The target is a bacterial PTS EIIB type-2 domain-containing protein.

Target sequence: MAKKFIVGVTACQIGIAHTFMAAESLAQALEELGCEAKIETQGATGAENVVTEEDIAHADGAIIAADVKIKGKERFDPVPTLVCKTKEVMTVAAAKSVVEELLEAIN

Starting minibinder sequence: SNRYFRRILEDRREVIRAYLRGPDEERLRLAAREHYDFLRIQLGDEAVAERFRAAAEAGDPERALEIFERRFEAAQ

A model of the two together, with the target as the first chain:
């Protein structure tokens, strides 16, 4: 019954469009599937909406959608984490498939 | 609906221009592909995406940016 809280990080090579397309699609997909979402973006001008230690402590799982090495990947070691490329979550429909895969692995 | 994209245009206009005009052909191609994908996939506007690609391929980054910015702003 409790709403799952899923955190994530997106990062692409250039950091100006694919990063934010992935974040938008993931956040919308999570919300449509009944989850609470917090997605950090590591874009060209820096990180925004940063996932904190408190967020990790309450997270049920994580999604890293990245084409480059993300900063602080070790933060996610304590939670079930799905790793993919930004191209796999460019639409809400594609993101839902990735989210469903994570949710199945958690249950 | 576009909560993540609103800040891109406001804070990153000069970053976007630098990527589309940079001397590094590989980075130019990657940046152009990202903008093309946004227009085609996120906004669902294939006609504008193709106009953007044509301008970028013709080596006209100002025109490509104008096409992108006009369409992006219309979606807000």

All structures and effects on binding described here are computed predictions, not measurements.

## Trial 1: Ile41Lys + Gln42Met

Both edits fall in binder helix 2. The starting design has no reliable placement on the target, so the original residues have no assignable contacts. The predicted verdict is an impaired binder. The variant cannot be placed either, leaving the loss unexplained, and the starting design is kept.

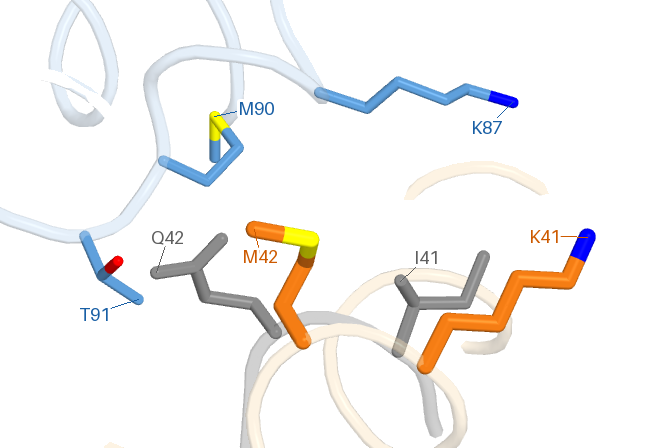
Ile41Lys + Gln42Met near target Lys87, Met90 and Thr91, with the old binder laid onto the new pose (old side chains gray, new ones orange, target residues blue). Dashes in these pictures mark polar contacts in a single prediction; the description keeps to bonds found in a majority of the models.

## Trial 2: Glu34Ser

Binder Glu34, in helix 2 and without defined contacts, becomes a short, neutral serine. Compared with the starting design, this is predicted to reduce affinity. No dependable pose emerges to show why, and the edit is dropped.

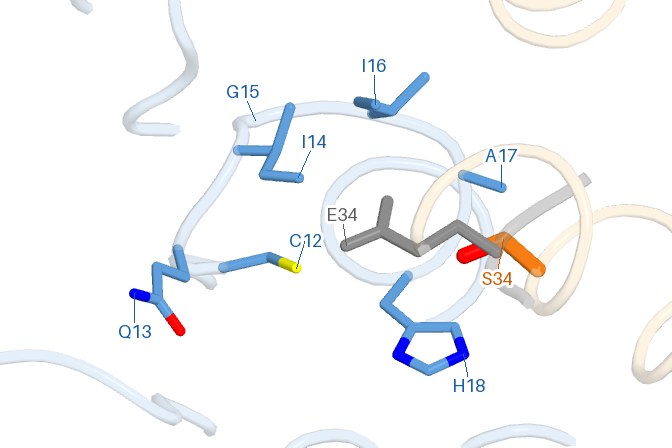
Glu34Ser beside target residues Cys12 through His18.

## Trial 3: Arg7Asn

Binder Arg7, in helix 1, likewise has no assignable partner. If it becomes asparagine, the complex is expected to be less stable. The placement remains uncertain, so the loss cannot be traced to a contact. Arg7 stays.

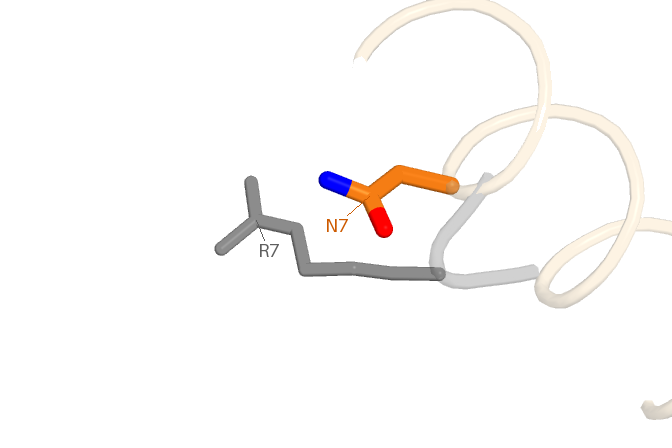
Arg7Asn, with the old binder laid onto the new pose and no target residue close enough to draw.

## Trial 4: Phe5Asp + Glu34His

These edits replace an aromatic residue in binder helix 1 and an acid in helix 2, neither with known contacts. The computed result is a poorer binder. The variant has no trustworthy pose, and the two effects cannot be separated. Both edits are discarded.

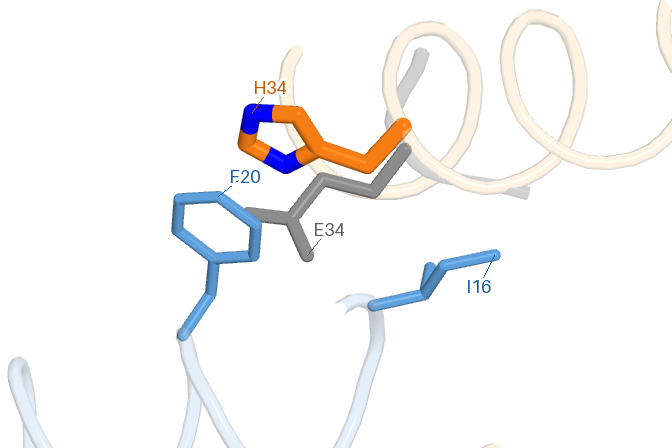
Glu34His near target Ile16 and Phe20, with the old binder laid onto the new pose.

## Trial 5: Val15Phe

Binder Val15, in helix 1 and without a defined partner, becomes a larger, aromatic residue. The edit is predicted to leave affinity about the same. The binder still lacks a settled position, and the starting design remains the best design so far.

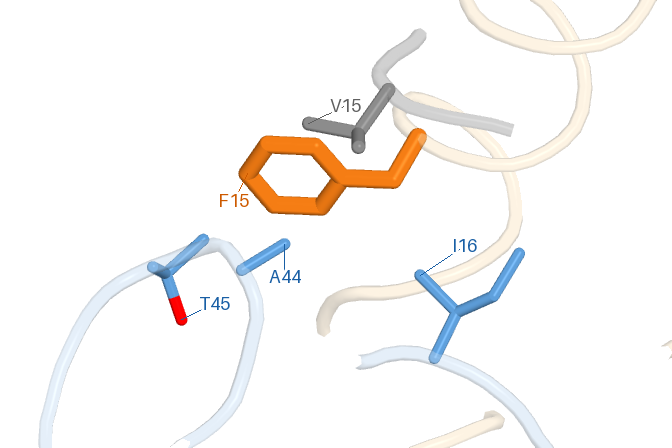
Val15Phe near target Ile16, Ala44 and Thr45.

## Trial 6: Arg12Phe + Arg53Leu

Two binder arginines without assignable contacts, in helices 1 and 3, become hydrophobic. With both edits, the complex is predicted to be far more stable, and both are carried forward.

The binder now adopts a defined pose, yet neither Phe12 nor Leu53 consistently touches the target. The benefit may be indirect, through better packing of the binder's helices or reduced positive charge. Neither edit can be credited alone.

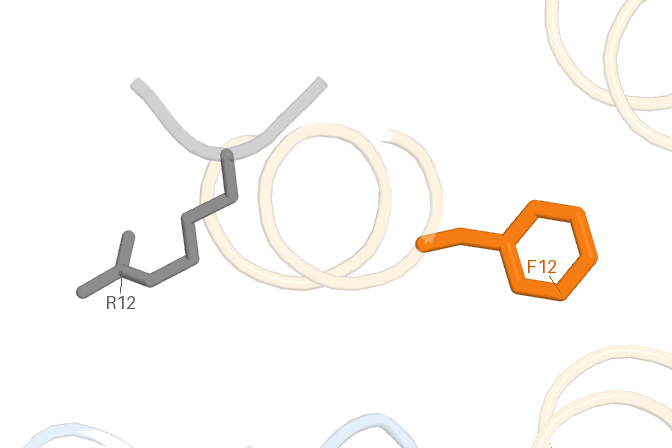
Arg12Phe, with the old binder laid onto the new pose and no target residue close enough to draw.

## Trial 7: Asn2His

Asn2, in the binder's N-terminal loop, only grazes target Glu24. The histidine variant is predicted to be an improved binder. His2 forms a hydrogen bond to Glu24, plausibly because its ring presents a donor within better reach of the carboxylate. The edit is kept.

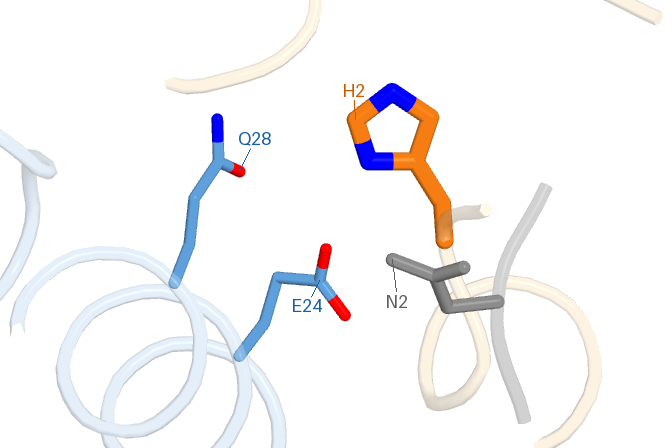
Asn2His near target Glu24 and Gln28.

## Trial 8: Asp37Lys

Binder Asp37, in helix 2, rests against target His18 and hydrogen-bonds to it. Compared with the best design so far, lysine here is predicted to reduce affinity sharply. The defined pose is lost. A long, positive side chain probably cannot replace the short carboxylate as a partner for His18, and Asp37 stays.

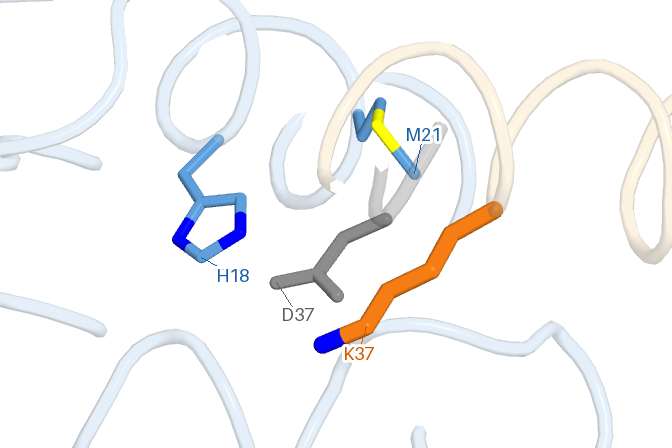
Asp37Lys near target His18 and Met21.

## Trial 9: Val15Phe

This edit returns in a binder whose Val15 lightly brushes target Ile16. With phenylalanine, the complex is expected to be more stable, and the edit is kept.

The ring lies against target Ile14 and Ile16. Binder Ala31 also gains contact with Ile14, and binder Glu34 bonds to its backbone, while binder Ile41 and Gln42 lose contacts with target Met90 and Met21, respectively. Covering the hydrophobic loop likely outweighs those losses. The same edit made little difference in trial 5, suggesting that it helps only once the binder is positioned.

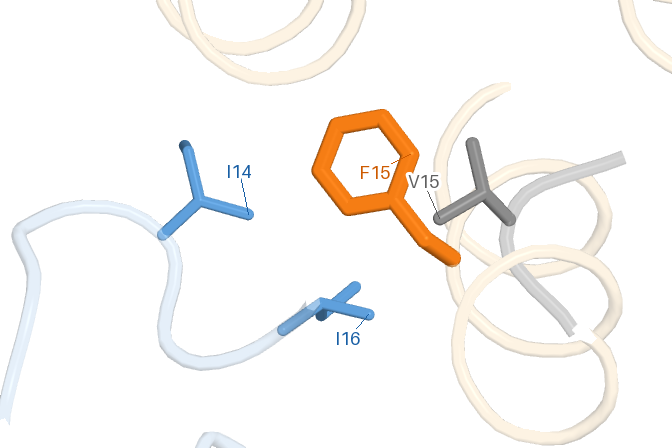
Val15Phe near target Ile14 and Ile16.

## Trial 10: Gly22Ser

Gly22 lies in a binder loop and has no persistent target contact. The prediction for the serine variant is a better binder, and the edit is carried forward.

Ser22 makes no lasting contact either. Elsewhere, binder Arg3 gains packing, a salt bridge and a backbone hydrogen bond with target Glu24, while binder Tyr4, Phe5 and Ile8 lose contact with target Thr41, Glu24 and Ala17, respectively. Serine may stiffen the loop, but local contacts do not explain the gain.

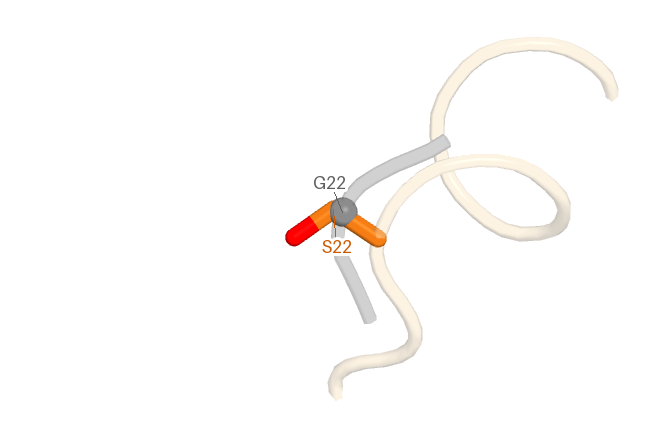
Gly22Ser, with no target residue close enough to draw.

## Trial 11: His35Ala

Binder His35, in helix 2, sits against target Ile16 and Ala17. Shortening it to alanine is predicted to lower affinity. Ala35 scarcely reaches Ala17, and binder Ala31 loses target Ile14. New contacts from binder Ile8, Glu34 and Ile41 apparently fail to make up for the space the ring filled. His35 is retained.

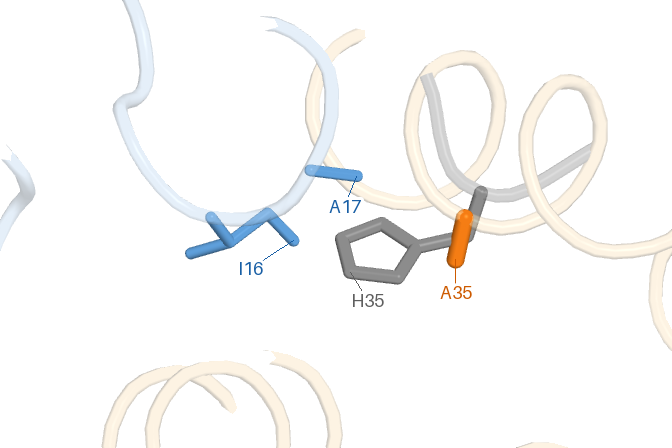
His35Ala near target Ile16 and Ala17.

## Trial 12: Tyr4Phe + Gln42Phe

Tyr4, in the binder's N-terminal loop, contacts target Phe20, Ala23 and Glu24. Binder Gln42, in helix 2, touches target Met21 and hydrogen-bonds to target Ser25 and the backbones of Met21 and Met90. If both become phenylalanine, the modelled complex is less stable.

Phe4 keeps Phe20 and Glu24 but not Ala23, and Phe42 meets Met21 and Glu24 without hydrogen bonds. Binder Arg3 also loses contacts, including its salt bridge to target Glu31. Removing polar groups is a plausible cause, though neither edit is isolated. Both are dropped.

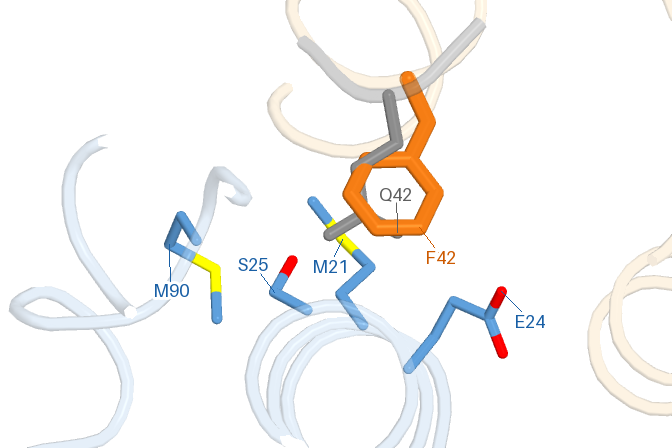
Gln42Phe near target Met21, Glu24, Ser25 and Met90.

## Trial 13: Glu34Ile

Binder Glu34 now lies against target Ile14 and His18 and hydrogen-bonds to the backbones of Ile14, Ala17 and His18. The predicted verdict on isoleucine is a severely impaired binder.

Ile34 touches Ala17 and His18 but forms no hydrogen bonds, and binder Phe15, Asp37 and Ile41 each lose some packing. The glutamate probably caps the backbone amides where the target's loop enters a helix, which a hydrocarbon cannot do. Glu34 stays.

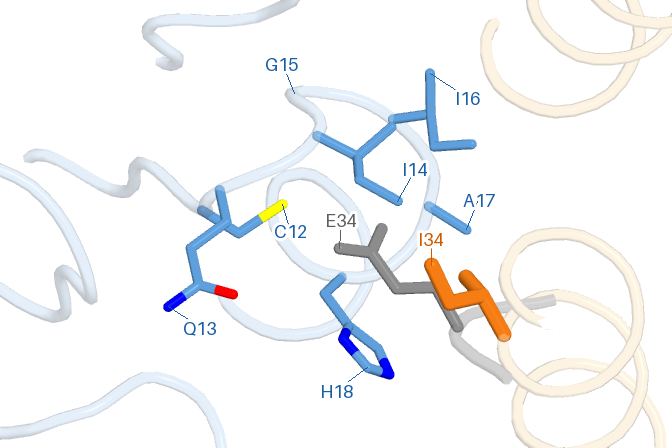
Glu34Ile beside target residues Cys12 through His18.

## Trial 14: Glu34Tyr

The same backbone-bonded binder glutamate becomes tyrosine. Relative to the best design so far, this is predicted to reduce affinity greatly.

Tyr34 spreads over target Cys12, Gln13, Ile14 and His18 and bonds to the Gln13 backbone. However, the original hydrogen bonds are gone, as are the salt bridges of binder Arg3. A ring and a neutral hydroxyl seem a poor substitute for a carboxylate, even with broader contact. The edit is discarded.

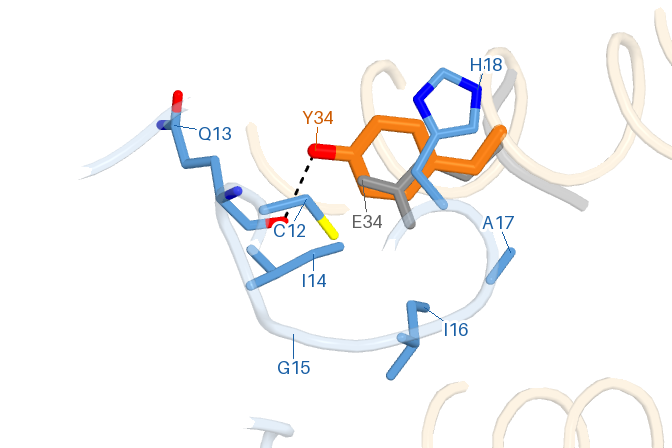
Glu34Tyr beside target residues Cys12 through His18.

## Trial 15: Ile8Asn + Asp37Arg

Binder Ile8, in helix 1, leans on target Phe20, while binder Asp37 bonds to target His18 and touches both it and Met21. With both edits, the complex is expected to be far less stable. No reliable pose remains. The result echoes Asp37Lys, suggesting that a long cation is unsuitable here, although the polar Asn8 may contribute. Neither edit is kept.

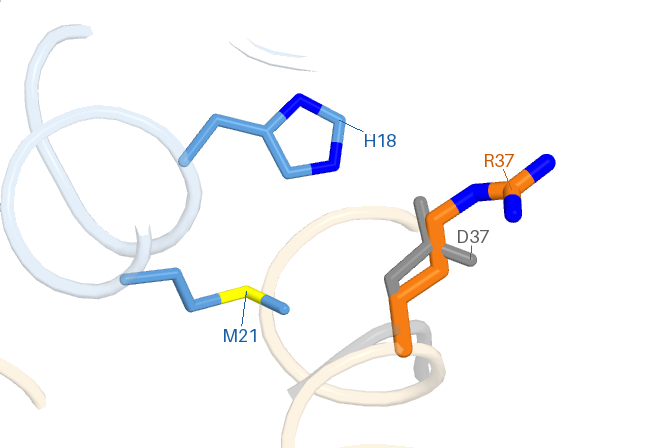
Asp37Arg near target His18 and Met21, with the variant laid onto the earlier design's pose.

## Trial 16: Arg7Thr

Binder Arg7 now touches target Phe20, hydrogen-bonds to Thr45 and forms a salt bridge with Glu48. The threonine variant is predicted to be a roughly equivalent binder, and it is not adopted.

Thr7 retains only the Phe20 contact, and binder Glu34 loses its bond to the target Ile14 backbone. The arginine's polar contacts may therefore add little in this pose, perhaps because water competes for them.

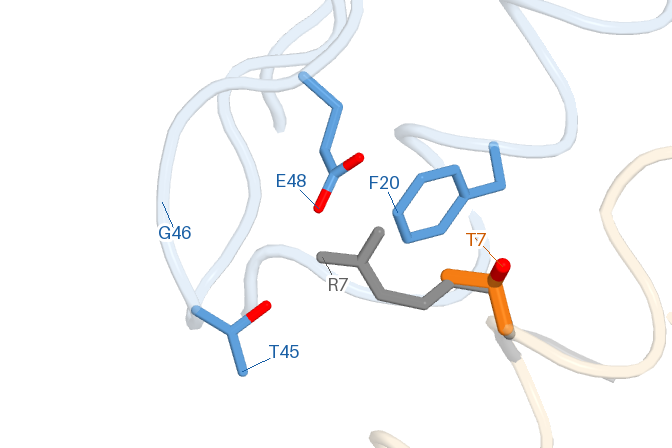
Arg7Thr near target Phe20, Thr45, Gly46 and Glu48.

## The resulting design and the target's preferences

The best design overall comes from trial 10 and carries Asn2His + Arg12Phe + Val15Phe + Gly22Ser + Arg53Leu. It is predicted to bind far better than the start, with a confidently modelled interface.

Final sequence: SHRYFRRILEDFREFIRAYLRSPDEERLRLAAREHYDFLRIQLGDEAVAERFLAAAEAGDPERALEIFERRFEAAQ

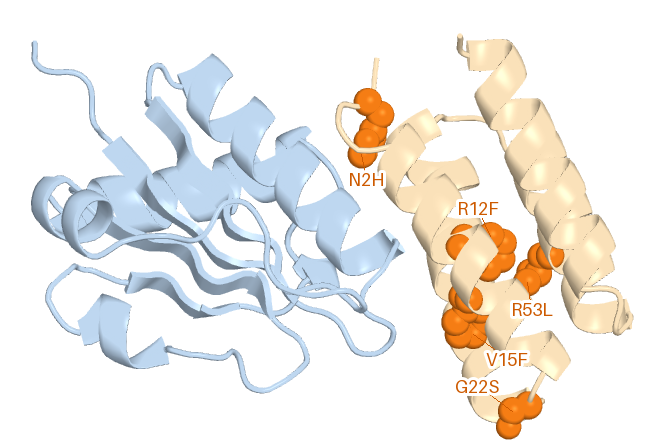
The whole final complex, with the target pale blue, the binder pale orange and side chains that differ from the start as orange spheres.

The predictions favor two acidic anchors on binder helix 2: Glu34 for the backbone of target Ile14, Ala17 and His18, and Asp37 for target His18. Around them, they favor rings at binder positions 15 and 35 to cover target Ile14, Ile16 and Ala17. Binder His2 and Arg3 suit target Glu24, with Arg3 also reaching Glu31. Binder Tyr4 and Ile8 cover target Phe20, and binder Gln42 supplies hydrogen bonds around target Met21, although these positions were altered only in paired edits. Binder position 7 tolerates threonine.

Away from the interface, the predictions favor Ser22 and the Phe12 and Leu53 pair in the binder. They disfavor shrinking His35 to alanine or removing the polar groups of Tyr4 and Gln42 together, and they weigh most heavily against replacing the Glu34 carboxylate or putting a positive charge at position 37.